# Reshaping a nanobody against TnpV

The target is TnpV, a protein from a Clostridiaceae bacterium, possibly shown here as a single domain. The site is mostly helical, mixing greasy side chains with charged ones, especially lysines.

Target: MKTLFEESDGTYKTQNNYLISDLVLSTETELSLGKYAMIHRAYLEQHKRIVDNNLLASGKLDEYLYEIEQTALVKLKNITKQIAIKQGVTELLKVKDQIQWVRLINNIKNQAEEIIFSELIYK

Starting nanobody: DVQLVESGGGLVQAGGSLRVSCAASGRIDGVFNIGWFRQAPGKEREFVAAIEWSEGNTYYADSVKGRFTISRDSAKNTVYLQMNSLKPEDTAVYYCAAEDVFSIADPSSPSAYDYWGQGTQVTVSS

Numbering runs sequentially along each chain, without an antibody scheme. All structures and effects here are computer predictions, untested by experiment. Each mutant is compared with the parent sequence, meaning the best design so far.

## V101T/S111T

Binder V101 sits against target L73, L76 and K77, and S111 grazes target E91. What do two threonines do? The modelled interaction gets much weaker, with no reliable placement. A hydroxyl may suit V101's greasy surroundings poorly, though either change could be responsible.

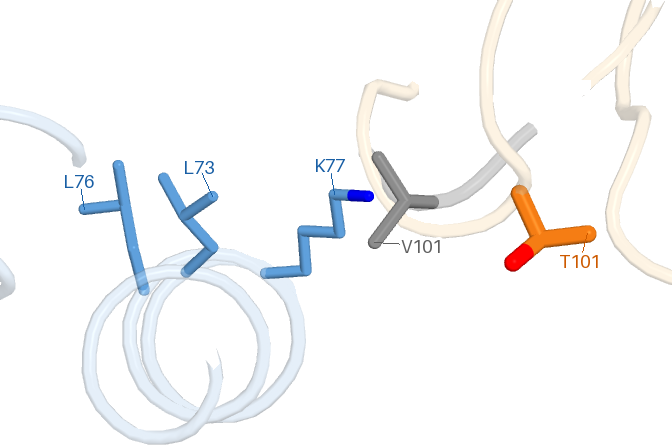
V101T near target L73, L76 and K77, with the old side chain gray, the new one orange and target residues blue. Each close-up shows one of several predicted models, with close polar atoms joined by dashes; some don't hold up in repeat predictions, and the text doesn't count them.

## I28L/D29S

In CDR1, I28 has no lasting contact, while D29 brushes target G34, K35, E69 and L73. Does editing this fringe matter?

The pair is predicted to be helpful and enters the parent sequence. Neither new residue holds a steady contact, but binder S54 gains hydrogen bonds to target Y66 and Q70, while binder E55 leaves target V74. The benefit may be indirect.

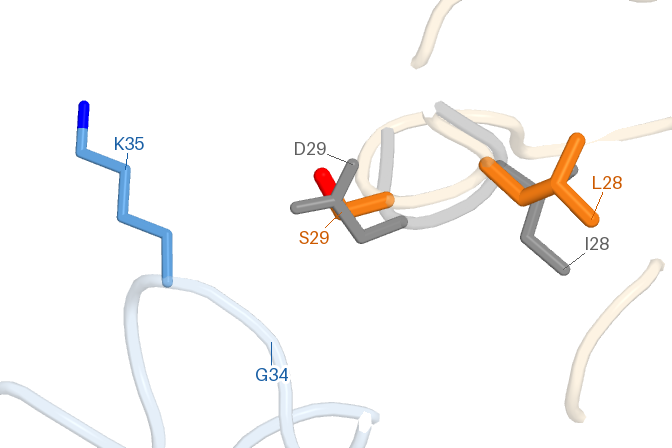
D29S and I28L near target G34 and K35.

## S103W/S111R

Binder S103 makes a backbone hydrogen bond with target K77, and S111 skims target E91. How do larger residues fare? The mutant comes out far behind in the prediction, without a dependable pose. Tryptophan might disturb the CDR3 backbone near K77.

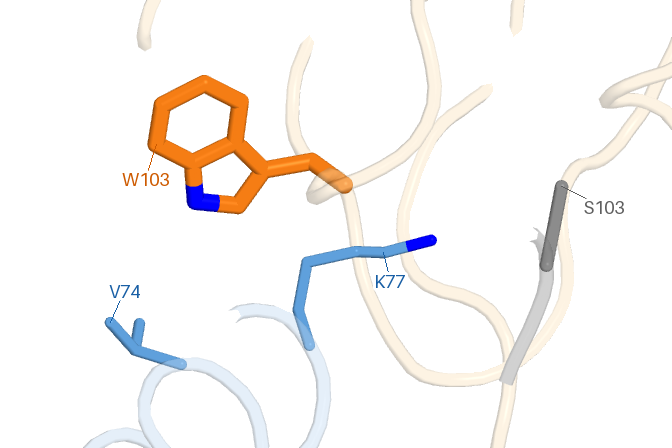
S103W laid onto the earlier pose, near target V74 and K77.

## F32Q/F102Q

Binder F32 rests on target L73, V74 and K77, and F102 on target L76, T80, K109 and E113. What happens with glutamines? They are predicted to diminish binding sharply, leaving the complex uncertain. Flexible amides probably cannot replace the rings' broad nonpolar surfaces.

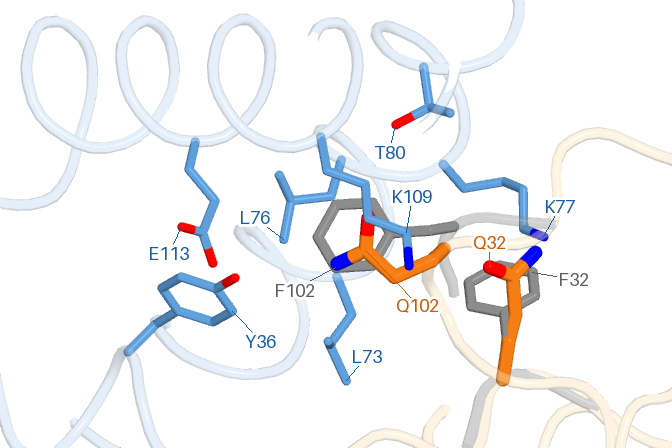
F102Q and F32Q laid onto the earlier pose, near target L73, L76, K77 and K109.

## R27G/E55L/A105G

Binder R27 makes no steady contact, E55 grazes target Q70, and A105 leans on target E91. What follows from two glycines and a leucine?

The modelled interaction gets stronger, and all three changes are kept. L55 nestles against target Q70 and V74, G105 only brushes target K81 and E91, and G27 stays clear. Binder S54 now bonds to Q70 through backbone. Leucine plausibly suits V74 better than a charge does, but its contribution is not isolated.

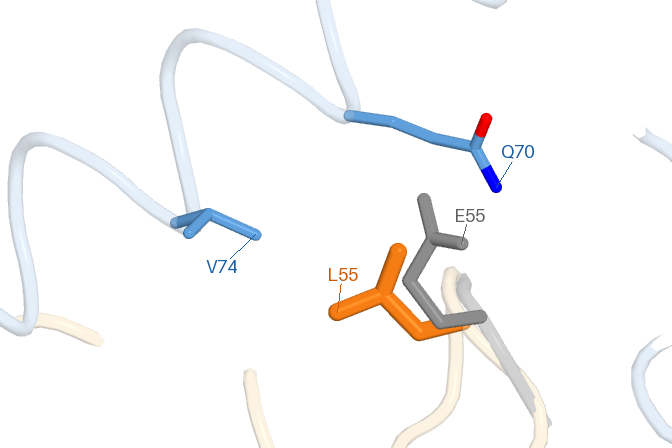
E55L near target Q70 and V74, with the old binder laid onto the new pose.

## I104F/S111P

Binder I104 nestles among target A84, V89 and I105, while S111 skims target E91 and K94. How do phenylalanine and proline do? They are predicted to be very harmful, and no convincing pose emerges. The ring may crowd the hollow, or proline may strain the loop.

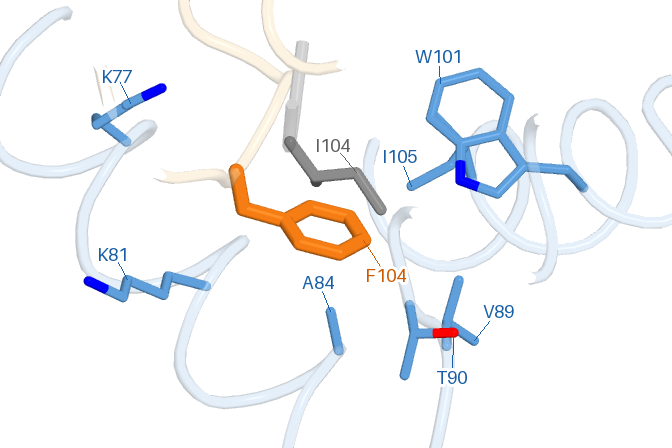
I104F near target A84, V89, W101 and I105.

## F32L/S103A

Binder F32 lies against target L73 and K77, and S103 has its backbone bond to K77. Do conservative swaps make a difference? The prediction puts this mutant far behind and cannot place it reliably. Leucine may cover too little surface, or serine's hydroxyl may help shape CDR3.

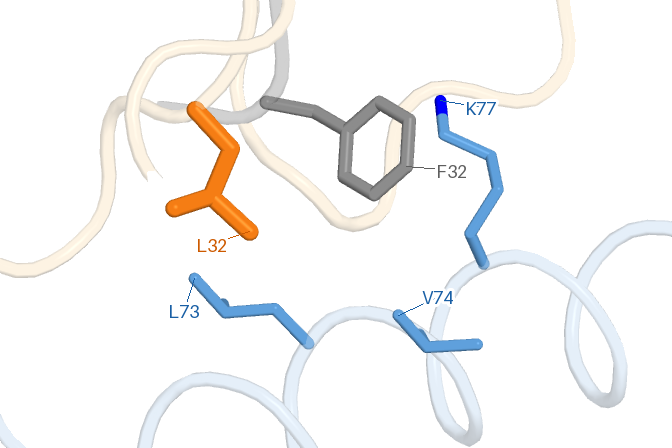
F32L laid onto the earlier pose, near target L73, V74 and K77.

## F32N/L55W/F102H

Binder F32 meets target L73 and K77, L55 meets target Q70 and V74, and F102 covers target L76 and its neighbours. What if all three change? Predicted binding falls steeply, with no settled pose. Both phenylalanine sites become more polar, a likely cost, and tryptophan adds bulk.

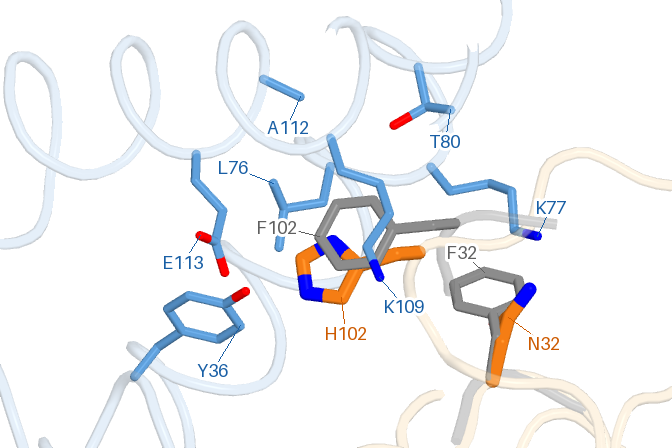
F102H and F32N laid onto the earlier pose, near target L76, K77, T80 and K109.

## G56K/I104M

Binder G56 has no regular contact, while I104 touches target A84, V89 and I105. What do longer side chains bring? The modelled interaction becomes far weaker and its geometry unclear. Methionine may fit worse than branched isoleucine, or CDR2 may need glycine's flexibility.

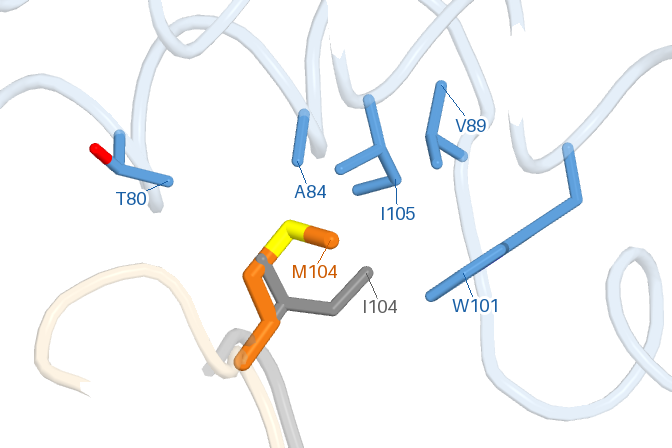
I104M near target A84, V89 and I105.

## G56P/S103R

Binder G56 stands apart from the target, and S103 bonds to target K77 through backbone. How are proline and arginine received? The pair is predicted to be severely harmful, yielding no trustworthy complex. Proline could distort CDR2, and arginine brings bulk and positive charge near a lysine.

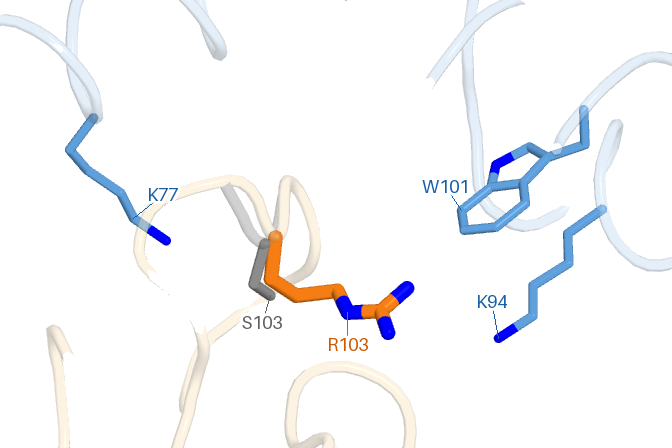
S103R near target K77, K94 and W101.

## L55T/F102L

Binder L55 touches target Q70 and V74, and F102 spans target L76, T80, K109 and E113. What about smaller residues? This mutant lands far behind in the prediction, its position unresolved. Both changes shed nonpolar surface, which may explain it.

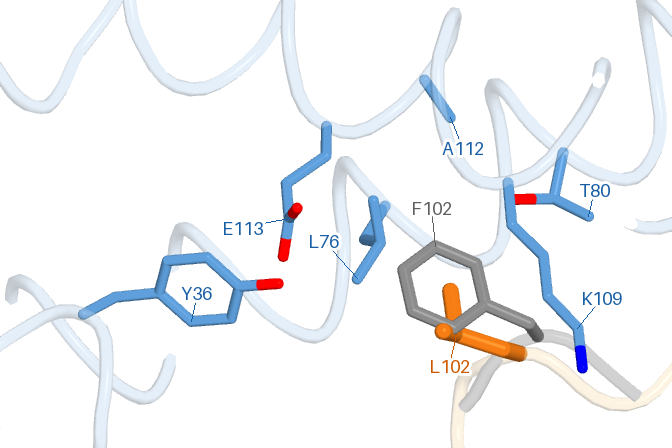
F102L near target L76, T80, K109 and E113.

## L55H/E99Y/V101Y

Binder E99 forms a salt bridge with target K77, V101 sits against target L73, L76 and K77, and L55 meets target Q70 and V74. What do three rings do? They are predicted to diminish binding greatly, and no firm pose appears. Losing the charge that pairs with K77 and crowding position 101 are both plausible causes.

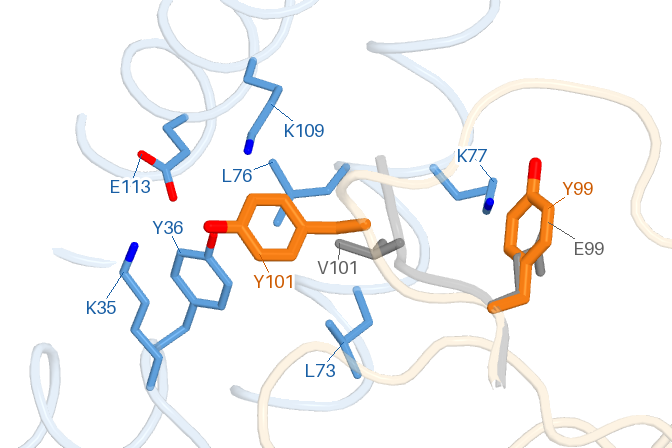
V101Y and E99Y laid onto the earlier pose, near target L73, L76 and K77.

## V31I/S109T

Binder V31 grazes target L73, and binder S109 has no lasting contact. Does an extra carbon on each matter?

The changes are predicted to boost binding and join the parent sequence. I31 still only grazes L73 and T109 stays clear, but binder F32 regains target V74. CDR1 may settle differently, though the contacts explain little.

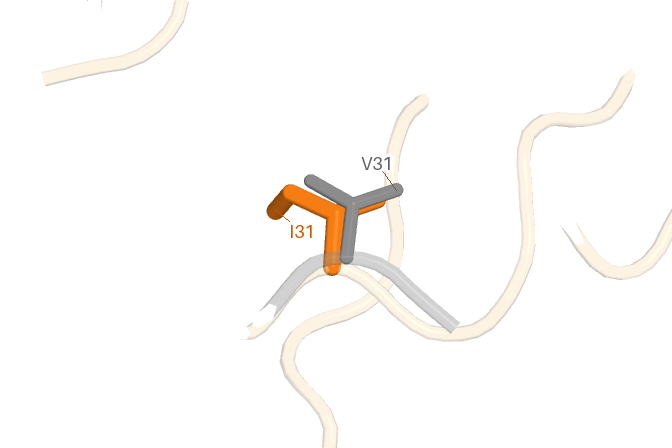
V31I, with no target residue close enough to be drawn.

## S54E/L55F

Binder S54 makes backbone hydrogen bonds with target Y66 and Q70, and L55 rests on target Q70 and V74. How does a bulkier, acidic CDR2 fare?

The modelled interaction gets much weaker. F55 keeps leucine's partners, and E54 bonds to Q70 and touches target L73, but it also approaches the like-charged target E69. Binder F32 loses V74, and binder D100 and V101 lose their backbone bonds to target K77. Repulsion or bulk may be nudging the loops out of place.

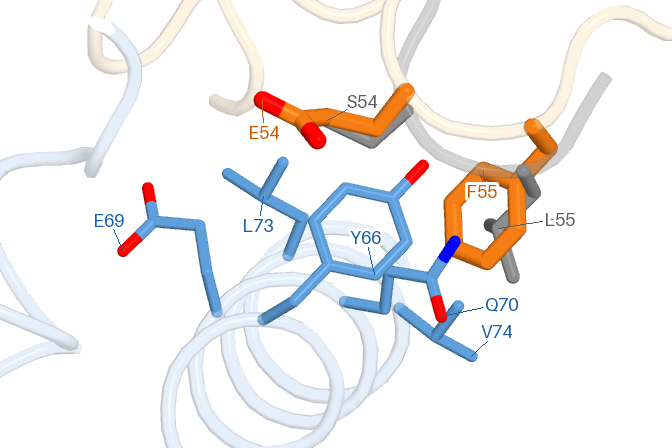
S54E and L55F near target Y66, E69, Q70 and V74.

## F102D/I104Y

Binder F102 covers target L76, T80, K109 and E113, and I104 touches target A84, V89, T90 and I105. What do aspartate and tyrosine offer? Predicted binding drops heavily, without a credible pose. Aspartate puts charge near L76 and E113, and tyrosine may overfill the hollow.

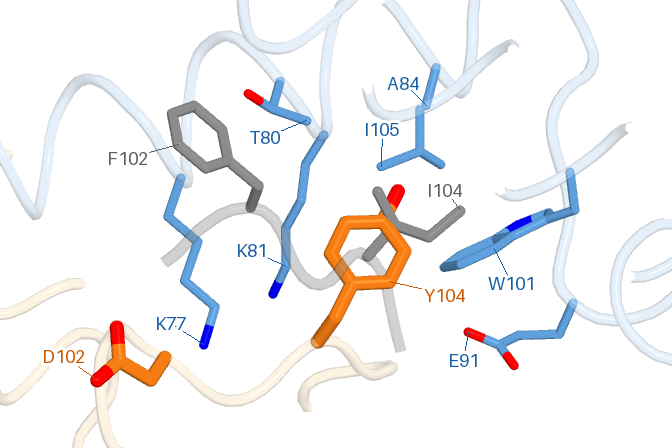
I104Y and F102D near target T80, A84, W101 and I105.

## F32I/S54N/F102T

Binder F32 lies on target L73, V74 and K77, S54 bonds to target Y66 and Q70, and F102 covers target L76 and its neighbours. Where does this trio land? Far behind in the prediction, with no reliable placement. Losing both flat rings is a likely reason.

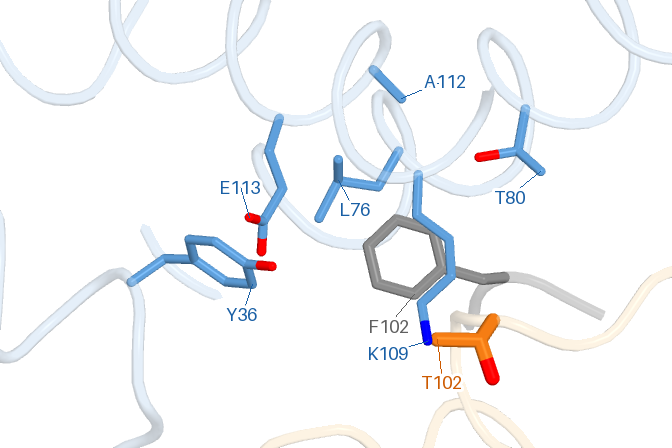
F102T laid onto the earlier pose, near target L76, T80, K109 and E113.

## S29E/G30E

By now binder S29 hydrogen-bonds to the backbone of target K35, and G30 brushes target L73. What do two glutamates do?

They are predicted to be very harmful. E30 forms salt bridges with target K35 and K109 but nears the acidic target E113, while E29 only skims K35 and target E69. The pose shifts and binder F32 loses target V74, so the new charge pairs may come at the expense of fit.

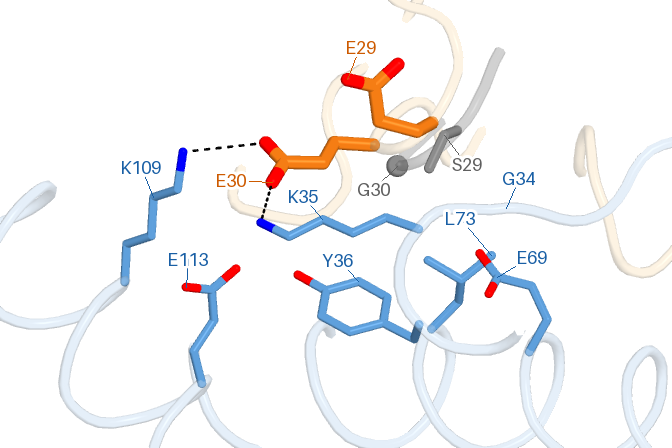
G30E and S29E near target K35, E69, K109 and E113.

## The final design

The best design carries R27G/I28L/D29S/V31I/E55L/A105G/S109T. It comes out far ahead of the start in the prediction, with a moderately confident interface.

Final nanobody: DVQLVESGGGLVQAGGSLRVSCAASGGLSGIFNIGWFRQAPGKEREFVAAIEWSLGNTYYADSVKGRFTISRDSAKNTVYLQMNSLKPEDTAVYYCAAEDVFSIGDPSTPSAYDYWGQGTQVTVSS

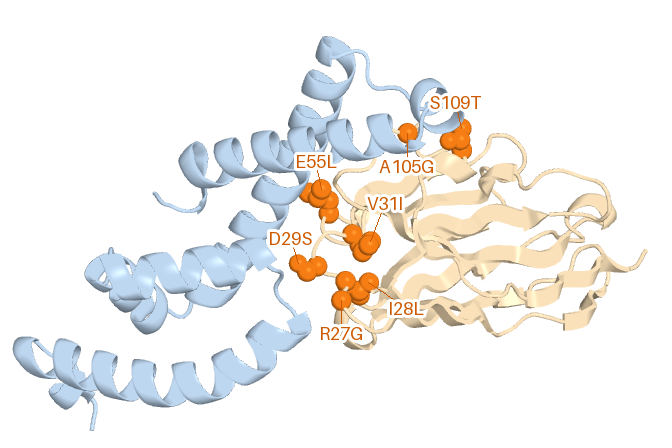
The final complex, with the target pale blue, the binder pale orange and changed side chains as orange spheres.

## What TnpV wants from a binder

The predictions favor a binder organized around target K77, with an acid at binder position 99 and the backbone of 100, 101 and 103 available for hydrogen bonds. Around this they favor nonpolar side chains of particular shapes: phenylalanines at 32 and 102, a compact valine at 101, isoleucine at 104 and leucine at 55. Small polar serines suit 29, 54 and 103.

They disfavor replacing either phenylalanine, enlarging 101, 103 or 104, giving up glycine at 56, and adding acids near target E69 or E113. Since every mutant combines changes, these single-position lessons are inferences. The predicted gains come from the rim of the interface, with the CDR3 core left intact.